# Shaping a minibinder against a mannitol repressor

The target is a mannitol repressor from Xanthomonadales, possibly a single domain of the full protein.

Target sequence: MRGQQVYPGHPDAYAHFAQFEDAFRTESDRGVAVLSMCVIEELLNERISNIVGTHSPEMVKVLAPPGRWSVLADAATMLGLLSPAERDDLKVLIKIRNWFAHKAMESLAFDHADVIDHLSRLKIYERFQVNGPAPINPRERFLNGVAAIYLIICMRDGVPPFEQQSDLHMSAT

The site considered here combines helical stretches, around target residues 11–24 and 140–158, with neighboring loops. The binder is a 73-residue miniprotein that begins without a reliably predicted position on the target.

Starting binder: MKKRFYKSKSKTGKKIEKYARRAKRAKSSLEYMIILFKLAGAVYELIEERGRPPTLEELAEALKELIRLAREL

The two are predicted to dock like this:
């Protein structure tokens, strides 16, 4: 029986996102935006529960209320899971997810001018530079941002709470 | 100067180098990010073998060094 892990991510956590690549490949743009952000929400809920739930289960409801993305993003930052700049990038992803989720009567795609405008504010790719292939379309750019945020949170799993984080930079150059 | 933190002929070291080479050959940005997840897991396992889970700084430094090394493999 394993106790708590307070240090950066378990290998299974790092592999978890890869299981969704095949499922995401065939989804509509709306489906991808909503489902990929659900993956981020589940990860953040788990991490917040691990940090504060053993001390105050009531605080979990305050910091990670269902469906309250702005609260969740700010709580994650306060708890040391994200830097302020990474939180700002997460909020860009949230705006794109909301754009898809709230326009029920339209056939919407990542190449819409509004989505492209939101994506232009996304800075995590520059800070999380890894010398790989660049995203070739807006859908891939969005998913790359989601993957980068997911990896960053996994790398910060177990970081002591309430420490403000510096931006994580991963460049081979 | 960064020191190599793994034994290249160990089972874990071979896994690490396999994923680093695959990252170099990745054909899409998403495929590359998925391989980075796998590489992070392998690095975590390697550092955990020292008797404790890695710190965030250890994991980040190891990943940055492996991405740099992949250009030489």
């Amino acid at each position: 029986m394993r106790g708590q892990q307070v240090y950066p991510g378990h290998p299974d956590a790092y592999a978890h996102f890869a299981q969704f690549e095949d499922a995401f490949r065939t989804e509509s743009d709306r489906g991808v935006a909503v489902l990929s952000m659900c993956v981020i929400e589940e990860l953040l809920n788990e991490r917040i529960s691990n940090i504060v739930g053993t001390h105050s289960p009531e605080m979990v409801k305050v910091l990670a209320p269902p469906g309250r993305w702005s609260v969740l993003a700010d709580a994650a930052t306060m708890l040391g899971l994200l830097s302020p700049a990474e939180r700002d990038d997460l909020k860009v992803l949230i705006k794109i997810r909301n754009w898809f989720a709230h326009k029920a009567m339209e056939s919407l795609a990542f190449d819409h001018a509004d989505v492209i405008d939101h994506l232009s504010r996304l800075k995590i790719y520059e800070r999380f530079q890894v010398n790989g292939p660049a995203p070739i379309n807006p859908r891939e750019r969005f998913l790359n941002g989601v993957a980068a945020i997911y990896l960053i949170i996994c790398m910060r799993d177990g970081v002591p709470p309430f420490e403000q984080q510096s931006d994580l930079h991963m460049s081979a150059t | 100067m960064k020191k190599r933190f793994y034994k290249s002929k160990s089972k874990t070291g071979k896994k690490i180098e396999k994923y680093a080479r695959r990252a170099k050959r990745a054909k899409s940005s998403l495929e590359y990010m998925i391989i980075l997840f796998k590489l992070a897991g392998a690095v975590y396992e390697l550092i955990e073998e020292r008797g404790r889970p890695p710190t965030l700084e250890e994991l980040a430094e190891a990943l940055k060094e492996l991405i740099r090394l992949a250009r030489e493999l």

All structures here, and all verdicts on whether a mutation strengthens, weakens or maintains binding, come from computation rather than experiment.

## Round 1

What does Leu36→Phe + Phe37→Tyr do in the binder's second helix?

The variant is predicted to bind more weakly than the start. Both side chains grow, but neither design docks convincingly, so contacts cannot explain the difference.

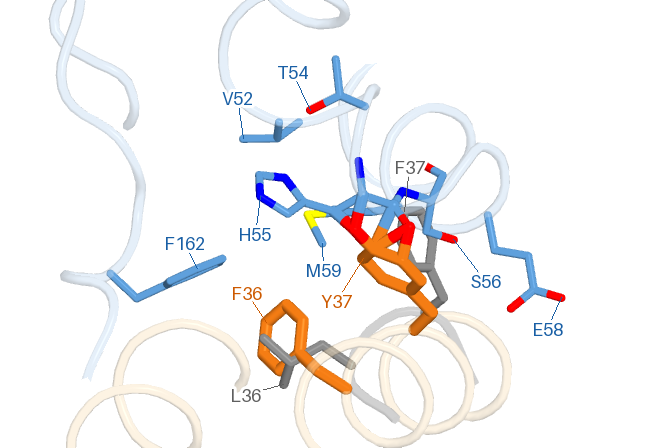
Leu36→Phe + Phe37→Tyr near target His55, Met59 and Phe162, with the old binder laid onto the new pose; old side chains are gray, new ones orange and target residues blue. Each close-up shows one of several predicted models, with close polar atoms joined by dashes; the discussion ignores those that don't recur across predictions.

## Round 2

How does the binder fare with Ala26→Leu + Tyr32→Phe?

Predicted binding weakens. Loop position 26 gains bulk and helix position 32 loses its hydroxyl, while the binder's placement stays uncertain.

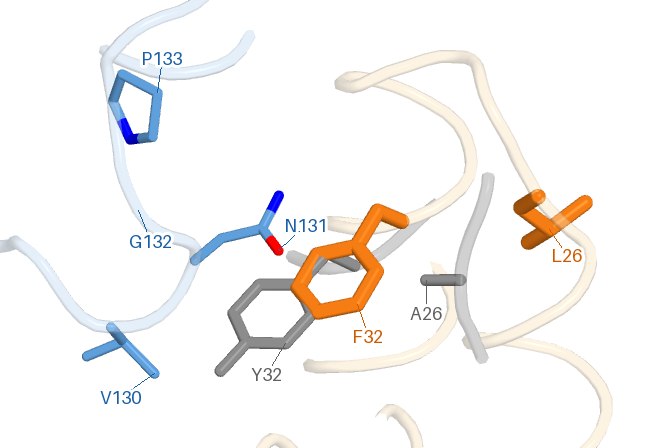
Ala26→Leu + Tyr32→Phe, with target Val130, Asn131, Gly132 and Pro133.

## Round 3

What follows from Ser28→Gly + Ala40→Arg + Glu45→Ala?

This variant is also expected to bind more weakly. The mutations make a loop more flexible and the second helix more positive, but no dependable interface emerges to interpret.

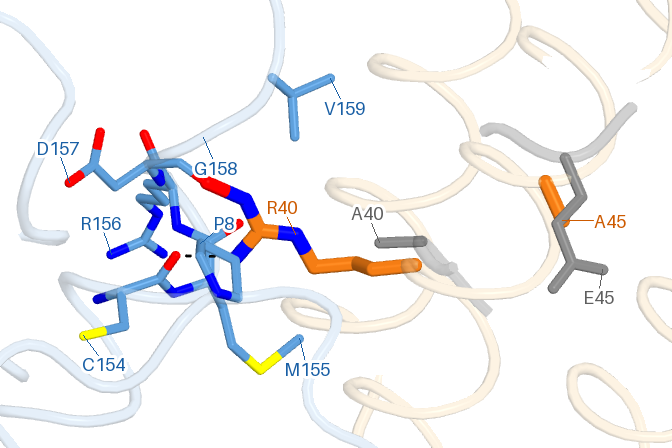
Ala40→Arg + Glu45→Ala near target Pro8 and Cys154 through Val159, with the old binder laid onto the new pose.

## Round 4

What is the effect of Ala40→Phe + Arg71→Phe?

The prediction is weaker binding. Aromatic rings on the second and third helices add hydrophobic surface without settling the binder anywhere.

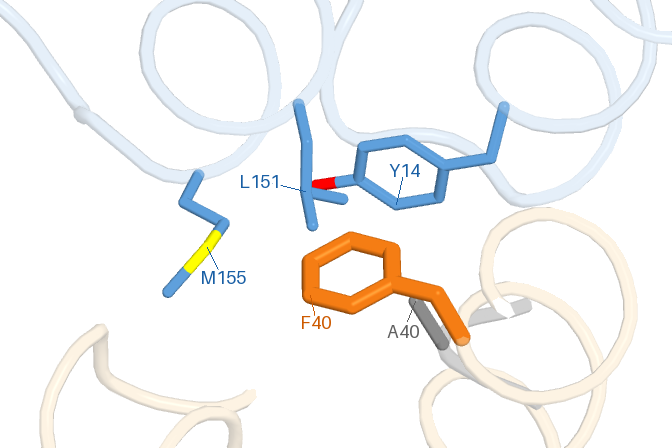
Ala40→Phe, with target Tyr14, Leu151 and Met155.

## Round 5

How does Met33→Ser + Ile34→Phe + Pro53→Met compare with the start?

It is predicted to bind more weakly. Serine shortens a nonpolar helix side chain, phenylalanine enlarges its neighbor, and a loop loses a stiffening proline. Docking remains too uncertain to single out a cause.

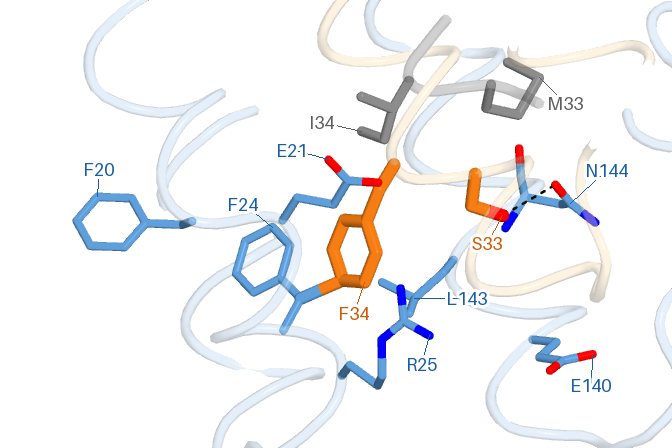
Met33→Ser + Ile34→Phe, with target Glu21, Phe24, Leu143 and Asn144.

## Round 6

What comes of Ala26→Phe + Met33→Tyr + Ile34→Met?

Modelled binding is weaker. New rings in the loop and second helix, together with a flexible methionine, yield no trustworthy contacts. The start remains the running best.

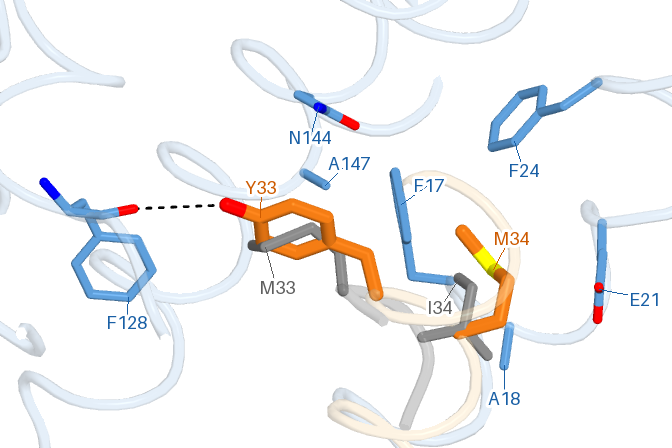
Met33→Tyr + Ile34→Met, with target Phe17, Phe24, Phe128 and Ala147.

## Round 7

What happens with Phe37→Ile + Ala40→Leu + Glu45→Phe?

The binder is predicted to bind far more tightly, and this variant becomes the running best. A well-defined complex appears. Binder Ile37 rests against target Tyr14, Phe17, Tyr150 and Leu151, while binder Leu40, one helical turn along, meets target Tyr14, Leu151, Cys154 and Met155.

Medium-sized aliphatic side chains plausibly fit this aromatic and sulfur-containing surface better than the earlier large ring and small methyl group. Binder Phe45 makes no lasting target contact, but the gain belongs to the mutations as a set.

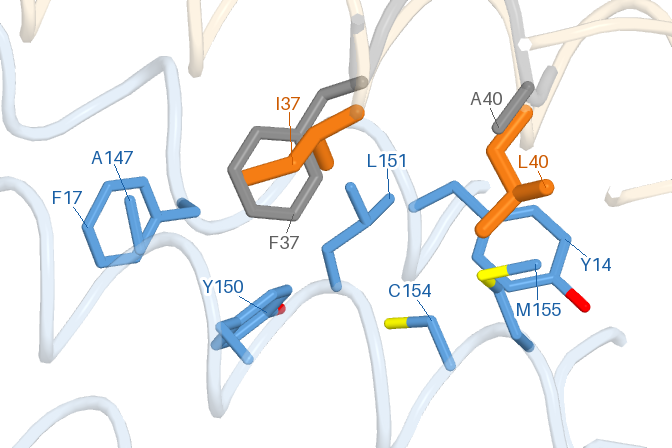
Phe37→Ile + Ala40→Leu, with target Tyr14, Phe17, Tyr150, Leu151, Cys154 and Met155.

## Round 8

Where does Tyr32→His + Phe45→His leave the design?

It is predicted to bind far more weakly, and its placement becomes unreliable. In the running best, binder Tyr32 lies along the target loop from Val130 to Pro133 and hydrogen-bonds to the Val130 backbone. Histidine is shorter and may not reproduce that fit, although the change at 45 could also contribute.

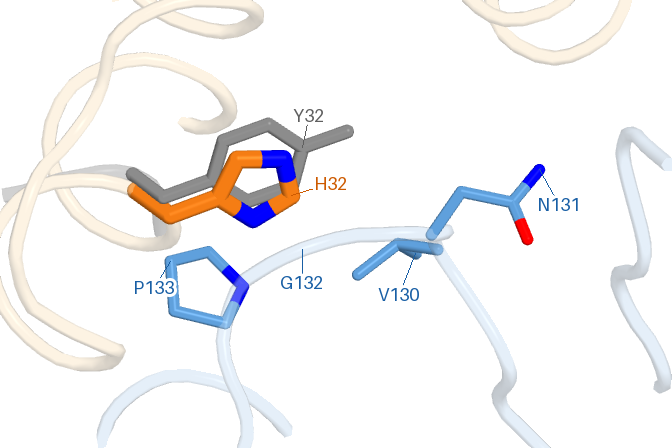
Tyr32→His, with the target loop from Val130 to Pro133.

## Round 9

How does the complex respond to Leu40→Trp + Gly41→His + Arg71→Asn?

Predicted binding becomes much weaker. Binder Trp40 keeps target Leu151, Cys154 and Met155 but loses Tyr14. Binder His41 now leans on target Pro11 and Tyr14, where glycine only grazed Tyr14. Binder Asn71 gives up arginine's hydrogen bond to the target Thr173 backbone and merely brushes Asn131.

Elsewhere, binder Leu56 leaves target Met155, and binder Leu63 reaches target Phe128. The added bulk may push the helices out of their earlier seat.

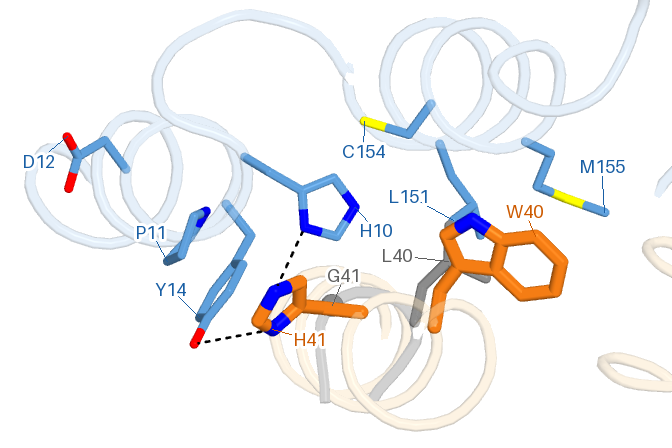
Leu40→Trp + Gly41→His, with target Pro11, Tyr14, Leu151, Cys154 and Met155.

## Round 10

What does Met33→Leu + Lys64→Pro change?

Far weaker binding is predicted, with no secure docking. Binder Met33 had covered target Ala147 and Ala148, a spot that may suit an unbranched chain. Binder Lys64 had lain against target Met170. Proline removes that long side chain and probably disturbs the third helix, since it cannot donate a backbone hydrogen bond.

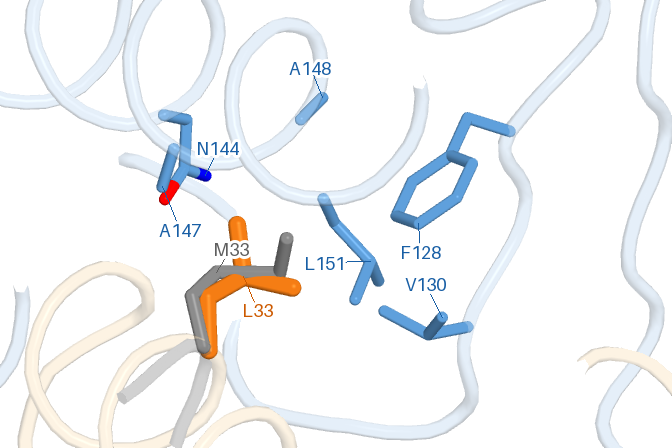
Met33→Leu, with target Val130, Asn144, Ala147, Ala148 and Leu151.

## Round 11

What results from Ile37→Pro + Glu48→Pro + Leu56→Phe?

The variant is expected to bind much more weakly and has no dependable placement. Both prolines fall in the second helix and probably distort it, one replacing the Ile37 that sits among the target's aromatic rings. Binder Glu48 had no persistent target contact, while binder Leu56 had touched target Met155 and Leu168, where phenylalanine may fit less well.

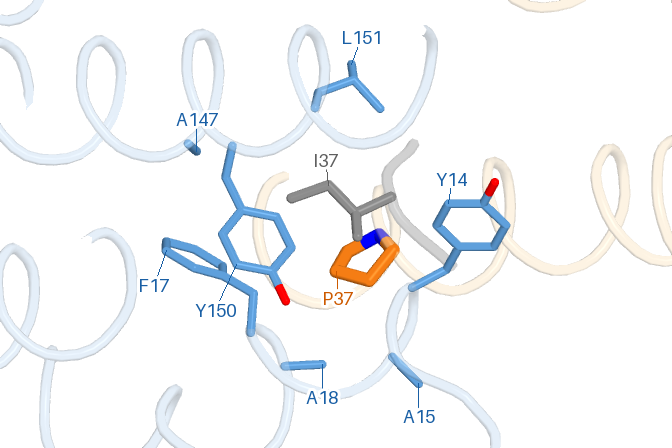
Ile37→Pro near target Tyr14, Phe17, Tyr150 and Leu151, with the variant laid onto the earlier design's pose.

## Round 12

How does Pro54→Ile + Leu56→Ile + Leu63→Met compare with the running best?

Predicted binding is essentially unchanged, and the mutations are not kept. Unlike the proline, binder Ile54 engages the target, packing against Tyr7 and hydrogen-bonding to it through its own backbone. Binder position 56 trades target Met155 and Leu168 for Val159, while Met63 keeps leucine's contacts with target Met155 and Met170.

Binder Lys15 also gains a salt bridge to target Asp12, and binder Ala42 and Tyr44 hydrogen-bond to the backbones of target Pro11 and Cys154, respectively. Additional contacts evidently need not improve the prediction.

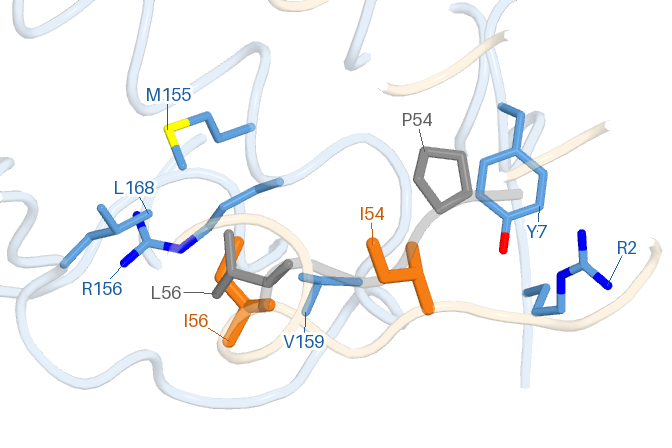
Pro54→Ile + Leu56→Ile, with target Tyr7, Met155, Val159 and Leu168.

## Round 13

What is the outcome of Leu30→Arg + Leu40→Val + Phe45→Leu?

Modelled binding weakens sharply, and the docking becomes uncertain. Binder Leu30 had nestled against target Phe24 and Leu143, nonpolar partners for which a charged arginine seems poorly suited. Valine at 40 may be too short to span target Tyr14 and Met155. Any effect of replacing the outlying Phe45 cannot be separated from these.

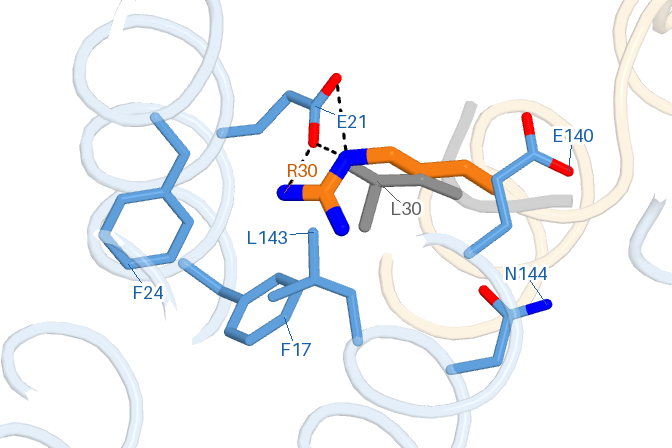
Leu30→Arg, with target Phe17, Glu21, Phe24 and Leu143.

## Round 14

What does the binder make of Tyr32→Met + Phe45→Gln + Ala60→Lys?

It is predicted to bind far more weakly, losing its defined position. Methionine at 32 offers neither tyrosine's ring nor its hydroxyl to the target's Val130 loop. Binder Ala60 had only skimmed target Met155 and Met170, so lysine may bring unwelcome bulk and charge. Position 45 also turns polar.

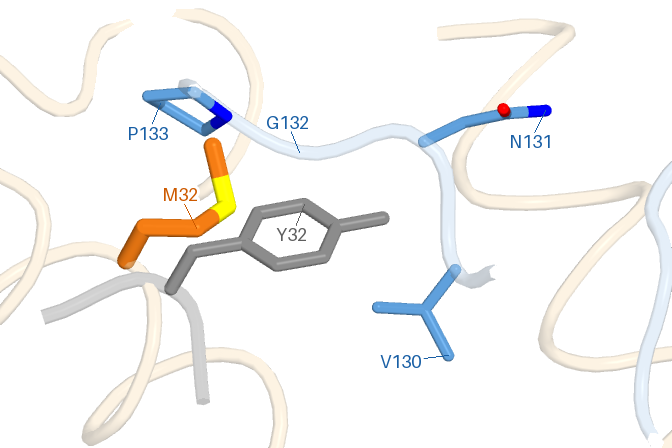
Tyr32→Met near target Val130 through Pro133, with the variant laid onto the earlier design's pose.

## Round 15

What happens with Lys38→Glu + Glu48→Phe?

This variant is predicted to bind far more tightly and becomes the running best, carrying both mutations forward. Binder Lys38 had packed against target Ala18, whereas Glu38 only brushes Ala18 and Tyr14. Binder position 48 holds no consistent target contact before or after.

These contacts do not explain the gain. Altered charge balance or stabilization of the binder's own fold is possible, but neither mutation is tested alone.

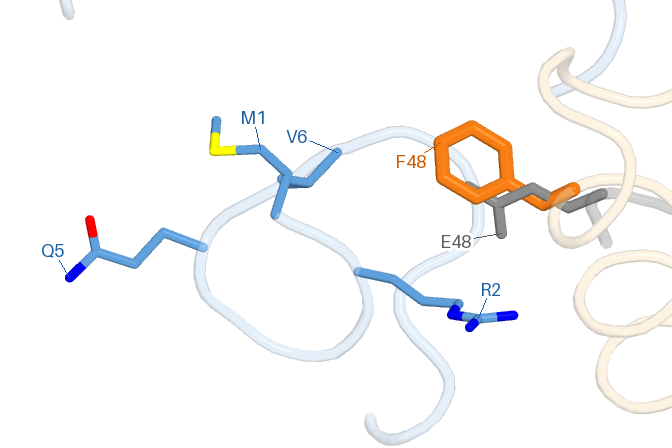
Glu48→Phe, with target Met1, Arg2, Gln5 and Val6.

## Round 16

How does the design fare with Tyr32→Gln + Phe45→Tyr + Leu63→Phe?

Its predicted binding is much weaker, and the complex is no longer well defined. Glutamine can hydrogen-bond but lacks the broad ring that binder Tyr32 lays on the target loop. Binder Leu63 had fitted among target Leu151, Met155 and Met170, where a rigid phenylalanine may be crowded. Binder Phe45 had just grazed target Pro11.

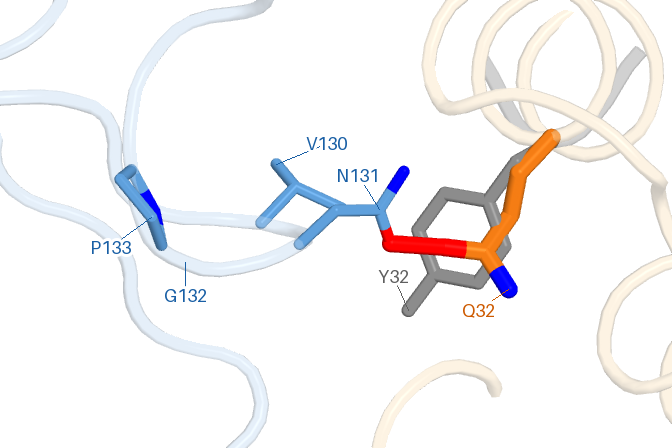
Tyr32→Gln, with target Val130, Asn131, Gly132 and Pro133.

## Round 17

What follows from Ile37→Met + Leu40→Lys + Leu59→Phe?

Much weaker binding is expected, with no reliable docking. Lysine puts a charge where binder Leu40 had met target Tyr14, Leu151, Cys154 and Met155, and burying it would probably be costly. Methionine changes the shape that binder Ile37 presents to the target's aromatic rings, and phenylalanine enlarges binder position 59, which had rested on target Met155.

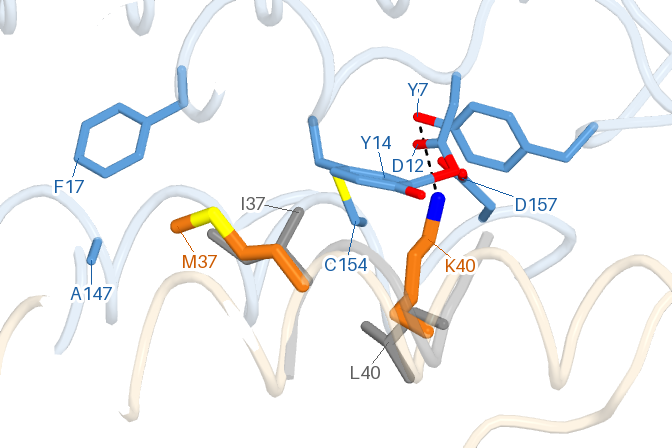
Ile37→Met + Leu40→Lys, with target Tyr14, Phe17, Ala147 and Cys154.

## Round 18

What is the effect of Ala26→Met + Met33→Val + Tyr44→Arg?

The binder is predicted to bind far more weakly and cannot be placed with confidence. Binder Tyr44 had hydrogen-bonded to the target Pro8 backbone and packed against Gly9, Tyr14 and Asp157. Arginine may not reproduce that fit, despite the nearby aspartate. Valine at 33 may fall short of target Ala147 and Ala148, and methionine adds bulk where binder Ala26 lightly touched target Pro133.

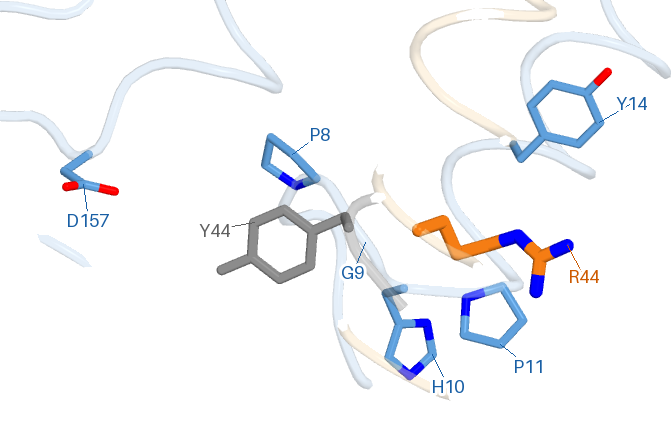
Tyr44→Arg, with target Pro8, Gly9, Tyr14 and Asp157.

## What this target wants from a binder

The overall best design comes from round 15 and carries Phe37→Ile + Lys38→Glu + Ala40→Leu + Glu45→Phe + Glu48→Phe. It has a confidently modelled interface and is predicted to bind far more tightly than the start.

Final binder: MKKRFYKSKSKTGKKIEKYARRAKRAKSSLEYMIILIELLGAVYFLIFERGRPPTLEELAEALKELIRLAREL

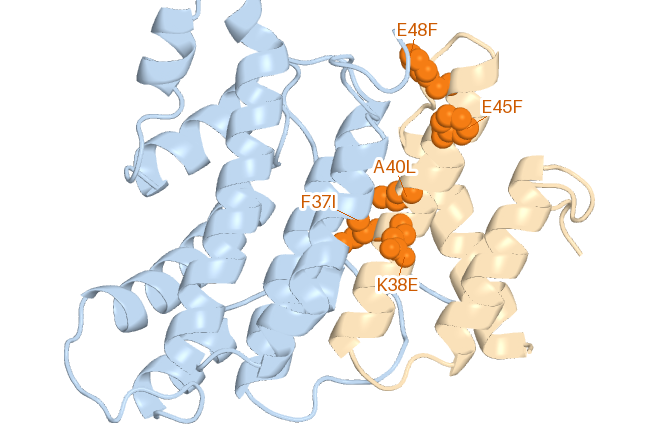
The final complex, with the target pale blue, the binder pale orange and side chains that differ from the start as orange spheres.

The predictions favor a hydrophobic face on the binder's second helix, centered on Ile37 and Leu40 against target Tyr14, Leu151 and their neighbors. Binder Leu30 and Ile34 extend this face over target Phe17, Met33 covers target Ala147 and Ala148, and Leu36 meets target Val130 and Leu151. From the third helix, medium-sized nonpolar residues at 56, 59 and 63 surround target Met155, while Lys64 and Ile67 contact target Met170.

At the edges, the models favor tyrosines at binder positions 32 and 44, which combine ring packing with hydrogen bonds to the target backbone at Val130 and Pro8. Binder Ser29 hydrogen-bonds to target Asn144, and binder Arg71 to the target Ala172 backbone. Glu38, Phe45 and Phe48 belong to the favored binder sequence, though their roles remain unexplained.

Because mutations always come in groups, the cautions are inferences. The predictions argue against helix prolines, charges at binder positions 30 and 40, larger rings at 37, 40, 56, 59 or 63, shorter side chains at 33 or 40, and replacing Tyr32 or Tyr44.